# Fitting an antibody to a HicB-like antitoxin

The surface this antibody Fv covers spans strands bearing exposed tyrosines, a helix with both acidic and hydrophobic side chains, and several acid-rich loops. It belongs to a HicB-like antitoxin domain-containing protein from Eubacteriales.

Target sequence: MKFIYPAVFSKTDDGSYQGYFPDLECCYAKGDTLEDAVDDANEAAYNWISLELSEEDCSLPSVSDISDMNLKEGDIVRNISVNIRFYEGWDE

Starting design: VH: QVQLVQSGAEVKKPGASVKVSCKASGYTSPNYSDNWVRQAPRQGLEWMGMIRGKDGSTRYAQKFKDRVTMTRDTSTSTVYMELSSLRSEDTAVYYCARTEWDPEMIYRDYWGQGTLVTVSS VL: DIVMTQTPLSLSVTPGQPASISCRSSESLRLSNRINQLYWYLHKPGQPPQLLIYLASNRASGVPDRFSGSGSGTDFTLKISRVEAEDVGVYYCMQMLRTPYTFGGGTKVEIK

Predicted complex (target, then binder):
């Protein structure tokens, strides 16, 4: 299954990047470049969603629209797509 | 700045229920969750569950899942934790705690003052 | 459930001396290669718990710089460079990777 959530990236004072997901509680990412931070965000979101889906009563959060975000100058928004596979023999 | 004010101490008999309130005041981030944590006498801290600010969805520790209900009233900025079928082991101080997250990786939390619940025969 | 093990169970420290507390988790706390979901709290009697360190190494607002956190994966450390009288209490590590969120058993810090 494919899941898409927006992430917001900001450049830090040391020139590196940090990111967070408005919709995923405390799901953060870091990288030395924007590309590294986006890769880290993909890993973080994959793990966050996988852990949420492992719960008996799982309920993934709704996706925020970019117009609802409080973005500051220089912020970068990227949609992070994660692909989570369910094993064969999984009951419905 | 957020402040969390909890309802007062309660004394209950075994088998009863208790409902503790936690009222938030002040500005909060749109990205938050409210957690309930307790501490029994001479014990450590124990997380009971949470309710998400965005949609009111809940997650409970398995230990409490059949006895705890967390709810909210957004019109009064109040969250509630109800624990049923009380036992003497449920004697504890109960805390609500709001956690917030933002784009600068600043994790903030705010804790209520705690509510003593005593369960005795 | 992720089990959090703290050592030592108690410390008796001469004022002005350093202190170090270890926290070990039964599973990796990495959300990603760069992000560890590990938190440190100080709990004093009659007060709610106070956040000291978040995401393993970041000091919370208003926390003195004598507190520092380090570690990754399953092994984490809280250090107090110079213990002061106001630092007395029970220190807890907590993980927020996976529910139920769990605390360590606590480390009681006292002044000699």

All structures and outcomes here are computed predictions about the interface, and none has been checked by experiment. Antibody residues are marked heavy or light and numbered sequentially along each chain. Each variant is made from, and compared with, the best design so far, called the incumbent.

## Target D32, D40 and E25

Light R34 forms a salt bridge with target D32 and lies against K30 and D40. What does light R34→S do?

Predicted binding is about unchanged, and the starting design remains the incumbent. Serine gives up the salt bridge but hydrogen-bonds to target D40, which may compensate.

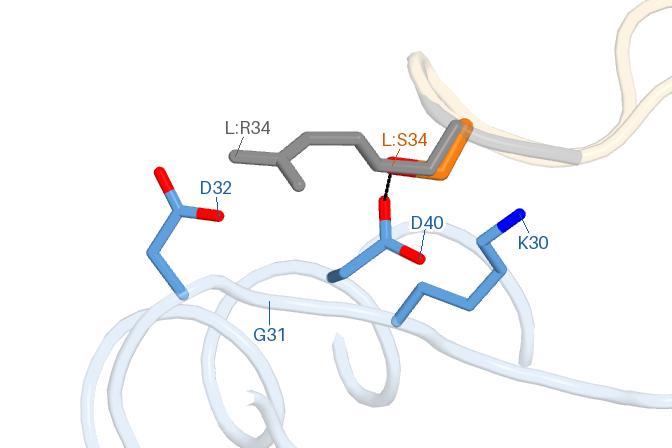
Light R34→S, with the old side chain in gray, the new one in orange, and target K30, G31, D32 and D40 in blue. In every panel, a dashed line is a polar contact in that particular model; some don't hold up in repeat predictions, and the text doesn't count them.

Heavy S33 hydrogen-bonds to target E25, which light Y101 only grazes. How does heavy S33→D/light Y101→R fare?

Predicted affinity stays about level, so neither substitution is kept. The arginine forms a salt bridge with target E25, while the aspartate puts a negative charge beside that same glutamate. Attraction and repulsion may cancel.

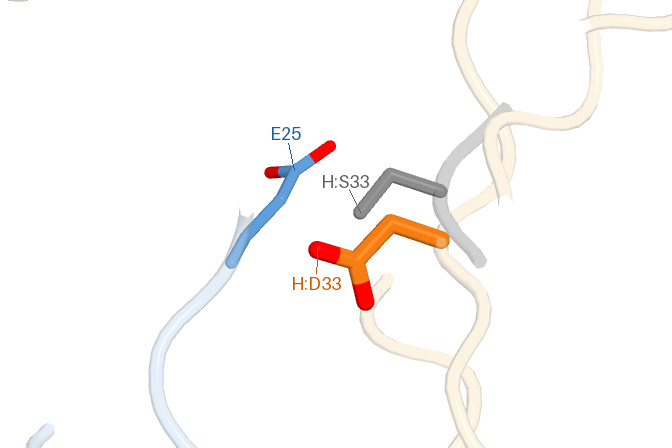
Heavy S33→D beside target E25.

## CDR-H3 and the loops around it

What happens with heavy D102→G, where the aspartate makes only faint contact with target Y20 and Y28?

Predicted binding is improved, and this variant becomes the incumbent. Glycine hardly touches the tyrosines either. Elsewhere, light R34 gains contact with target G31 and heavy W101 loses it with target Y20. These shifts do not clearly explain the gain; glycine may let CDR-H3 adopt a less strained shape.

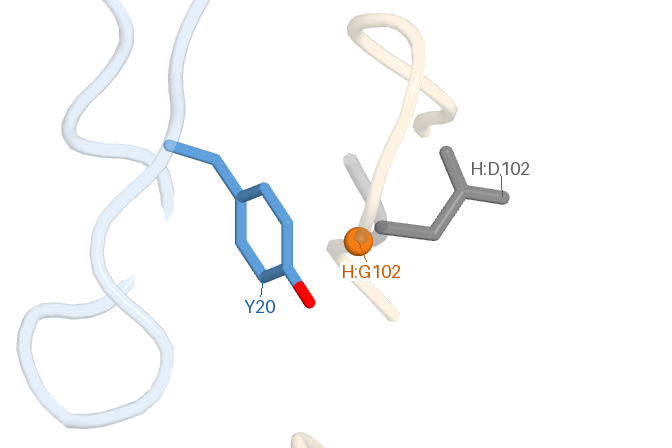
Heavy D102→G near target Y20.

Heavy E104 makes a salt bridge with target K72. What follows from heavy E104→L?

There is little change in predicted affinity, and the glutamate stays. Leucine rests against target S10 instead. A salt bridge appears between heavy K65 and target D57, while light R34 loses its bonds to target D32 and D40, so gains and losses may balance.

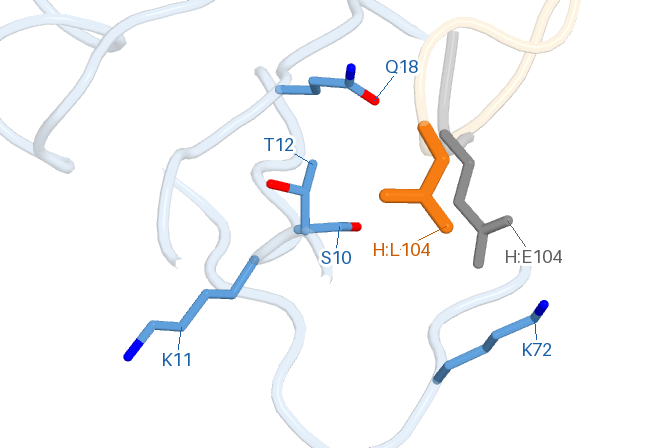
Heavy E104→L with target S10, Q18 and K72.

Light N33 hydrogen-bonds through its backbone to target E43. How does light N33→R compare?

Predicted affinity is higher, and the arginine is carried forward. It makes the same backbone bond, so direct contacts do not account for the result. A positive charge at this spot may be drawn to the nearby acids of the target helix, D40 and E43.

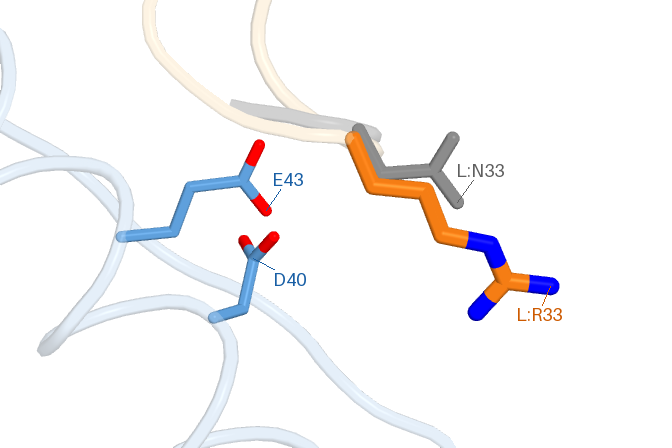
Light N33→R beside target D40 and E43.

Heavy R59 forms a salt bridge with target E52 and touches E55, while light I35 lies along target Y28, A29 and K30. What comes of heavy R59→Y/light I35→M?

The pair reduces predicted binding and is dropped. Tyrosine hydrogen-bonds to target E52 and the backbone of target S59. Methionine meets the same residues as isoleucine, but heavy M105 loses contact with target K30. Losing a charge pair in an acidic patch is a plausible cost, though either substitution could be responsible.

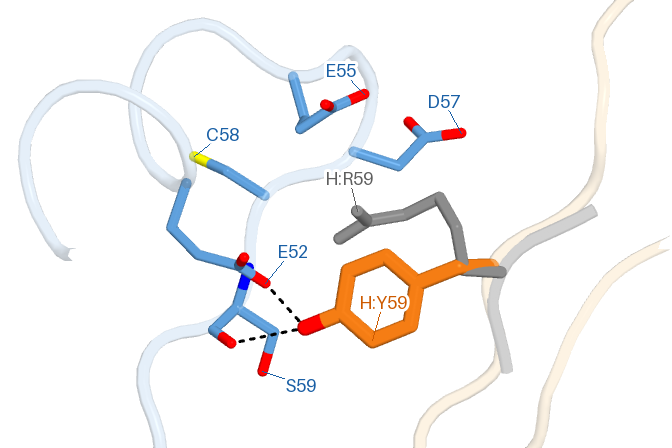
Heavy R59→Y among target E52, E55, D57 and S59.

What about heavy P103→I, which replaces a proline resting on target Y20?

Predicted binding is much the same, and the incumbent stands. Isoleucine keeps the contact with target Y20 and also reaches S10, suggesting that either nonpolar side chain can cover the ring.

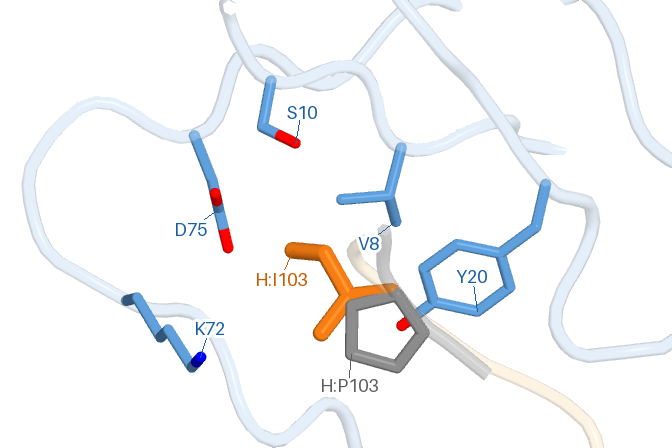
Heavy P103→I near target S10 and Y20.

## CDR-L1 between helix and strand

Light L31 nestles among target C27, A44, N47 and W48, and its backbone hydrogen-bonds to N47. What is the effect of light L31→A?

Predicted affinity is lower, so leucine is retained. Alanine preserves the backbone bond but loses the side-chain contacts. It probably leaves a largely hydrophobic hollow unfilled, and new contacts elsewhere, such as light M96 with target C26, do not appear to make up for that.

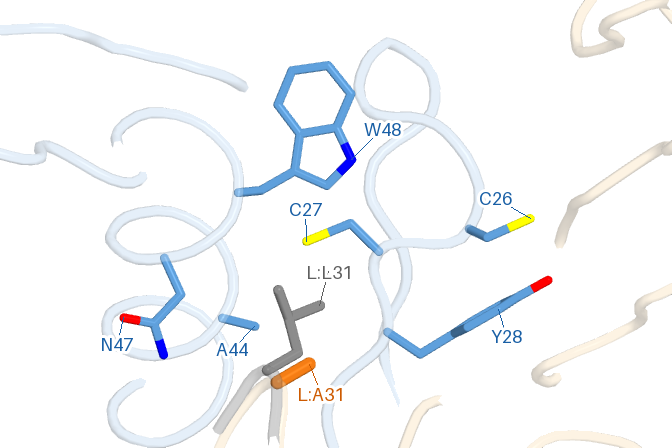
Light L31→A among target C27, A44, N47 and W48.

Light I35 covers target Y28, A29 and K30. How does its isomer do, in light I35→L?

Predicted binding is reduced, and isoleucine stays. Leucine touches the same residues, and light R34 even gains a hydrogen bond to the backbone of target K30, so the contacts leave the loss unexplained. Isoleucine branches closer to the backbone and may fit this strand more snugly, which would also agree with the earlier methionine variant.

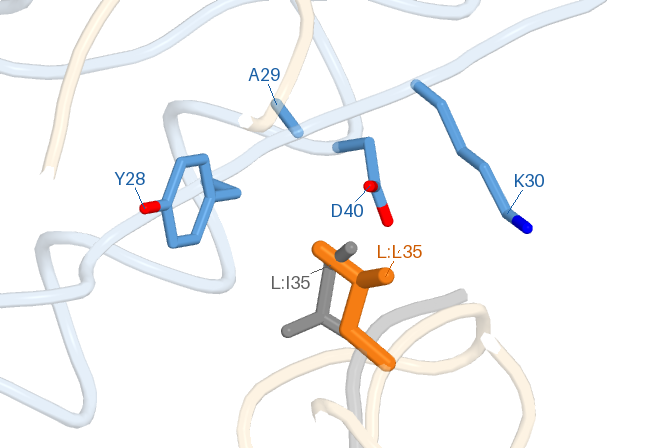
Light I35→L along target Y28, A29 and K30.

Light R34 now touches target K30, G31 and D40, with a salt bridge to D32 and a backbone hydrogen bond to D40. Where does light R34→Q leave the design?

It ends up about level in predicted affinity, and the incumbent is kept. Glutamine holds on to target K30 and D40, backbone bond included, but lets go of G31 and D32. As with serine, the salt bridge seems dispensable, perhaps because water competes for exposed charges.

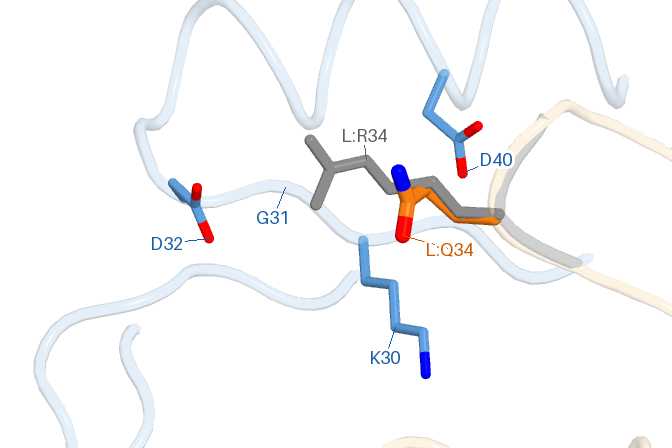
Light R34→Q with target K30, G31, D32 and D40.

## Target Y28 and its surroundings

Heavy S57 just brushes target S59, and heavy Y107 sits against target C26. What does heavy S57→F/Y107→V bring?

This pair improves predicted binding and becomes the incumbent. Phenylalanine lies against target S59, and valine touches both target C26 and Y28. Heavy R52 trades its salt bridge with target E52 for contacts with S59 and P61, and the heavy G102 backbone hydrogen-bonds to target Y28. A closer fit at either site may be the reason, so neither substitution can take the credit alone.

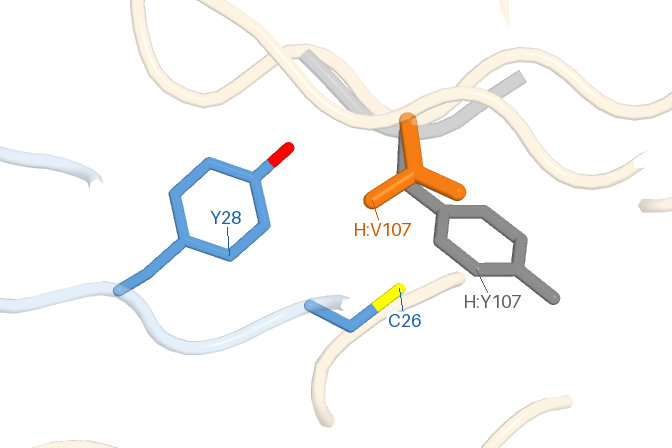
Heavy Y107→V beside target C26 and Y28.

Heavy W101 hydrogen-bonds to the backbone of target F21 and P22 and lies against L24, E25, C26 and Y28. How does heavy W101→R turn out?

Predicted affinity is far lower, and tryptophan remains. Arginine touches target Y20 and E25 and bonds to the L24 backbone, but the original hydrogen bonds are gone. Heavy G102 and I106 also lose their backbone bonds to target Y28, and heavy V107 parts from target C26. The broad, rigid indole probably both fills this site and holds CDR-H3 in place, which a flexible charged chain cannot readily do.

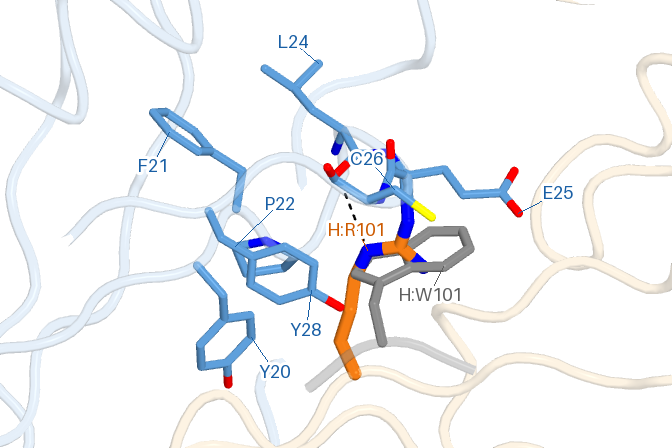
Heavy W101→R among target Y20, F21, P22, L24, E25 and Y28.

Light M96 contacts target E25 and C26. What results from light M96→L?

Predicted binding is essentially unchanged, and methionine stays. Leucine keeps only the contact with target E25, suggesting that reaching C26 from here adds little.

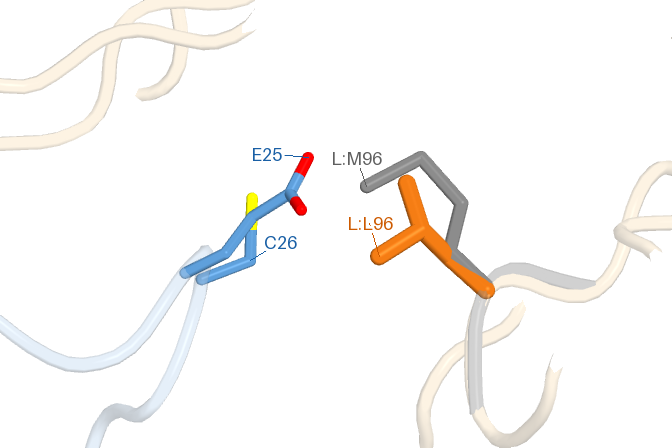
Light M96→L next to target E25 and C26.

And heavy I106→T, at a residue whose backbone hydrogen-bonds to target Y28?

The variant roughly matches the incumbent in predicted affinity and is not adopted. Threonine makes the same bond, as might be expected when the main chain provides the contact.

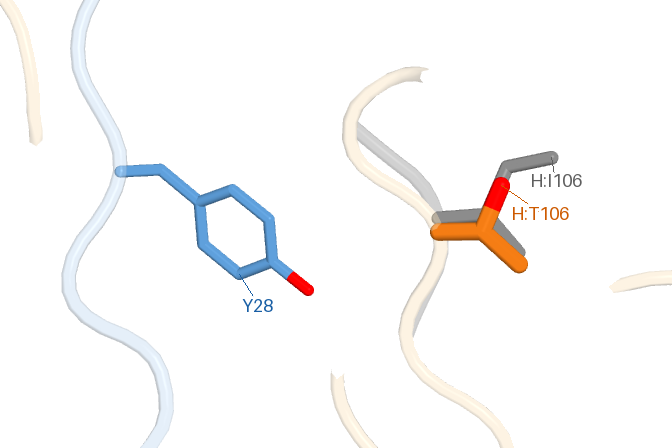
Heavy I106→T near target Y28.

Light L55 leans on target Y28. How does light L55→I perform?

No clear shift in predicted binding follows, so leucine is kept. Isoleucine still meets target Y28, while heavy E104 gains a backbone bond to target Q18 and heavy V107 loses touch with target C26. Either isomer seems able to cover this side of the ring.

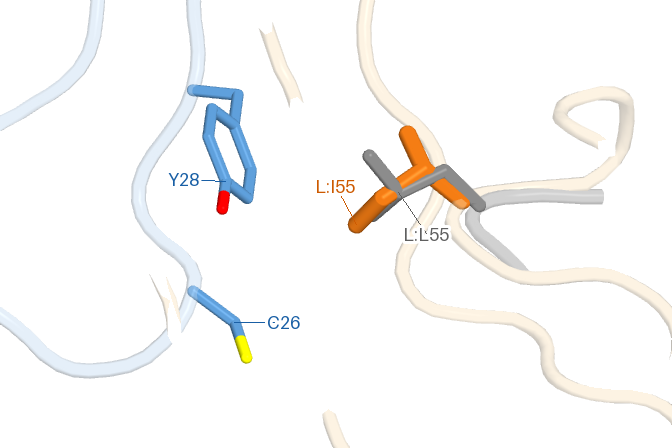
Light L55→I with target C26 and Y28.

Light R34 still pairs with target D32 and touches K30, G31 and D40. What does an aromatic ring do there, in light R34→Y?

Predicted affinity holds about steady, and the incumbent is unchanged. Tyrosine lies against target K30 and D40, hydrogen-bonds to D36 and makes a backbone bond to D40, while light I35 loses contact with target K30. Since serine, glutamine and tyrosine all do about as well as arginine, this position appears tolerant.

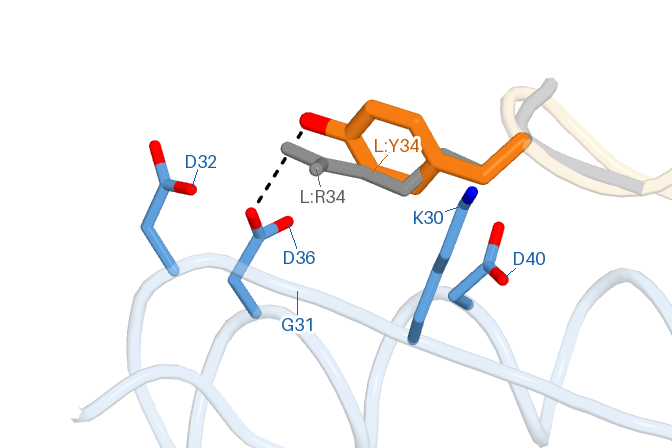
Light R34→Y among target K30, D32, D36 and D40.

## The whole interface

The best design carries heavy S57→F/D102→G/Y107→V and light N33→R. Its predicted binding is greatly improved over the start, and its interface is modelled with confidence.

Final design: VH: QVQLVQSGAEVKKPGASVKVSCKASGYTSPNYSDNWVRQAPRQGLEWMGMIRGKDGFTRYAQKFKDRVTMTRDTSTSTVYMELSSLRSEDTAVYYCARTEWGPEMIVRDYWGQGTLVTVSS VL: DIVMTQTPLSLSVTPGQPASISCRSSESLRLSRRINQLYWYLHKPGQPPQLLIYLASNRASGVPDRFSGSGSGTDFTLKISRVEAEDVGVYYCMQMLRTPYTFGGGTKVEIK

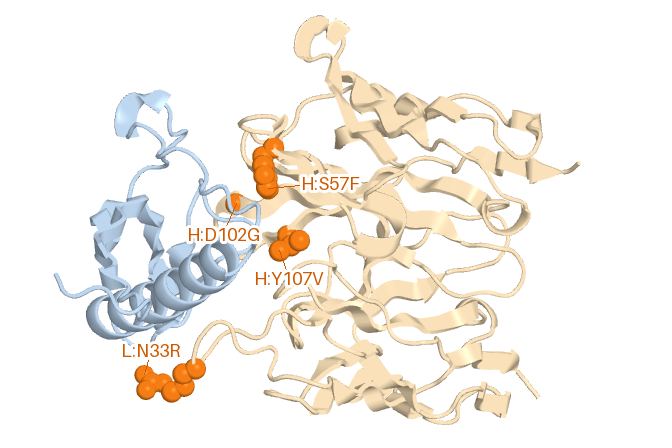
The final complex, with the target in pale blue, the antibody in pale orange and the side chains that differ from the start as orange spheres.

What does this target want from a binder? The predictions favor well-fitted hydrophobic anchors: tryptophan at heavy 101 against the target stretch from F21 to Y28, leucine at light 31 beside the helix, and isoleucine at light 35 along the strand. Around these, they favor glycine at heavy 102, arginine at light 33 near the helix acids, and phenylalanine at heavy 57 together with valine at heavy 107.

They argue most strongly against arginine at heavy 101, and also against alanine at light 31 or leucine at light 35. Arginine at heavy 59, facing target E52 and D57, is the safer choice, although its replacement was only tested in a pair. Light 34, 55 and 96 and heavy 103, 104 and 106 tolerate the substitutions tried. Despite the acidic surface, the salt bridge from light 34 can go at little predicted cost, so preserving the shape of the anchors looks more useful than pairing every charge.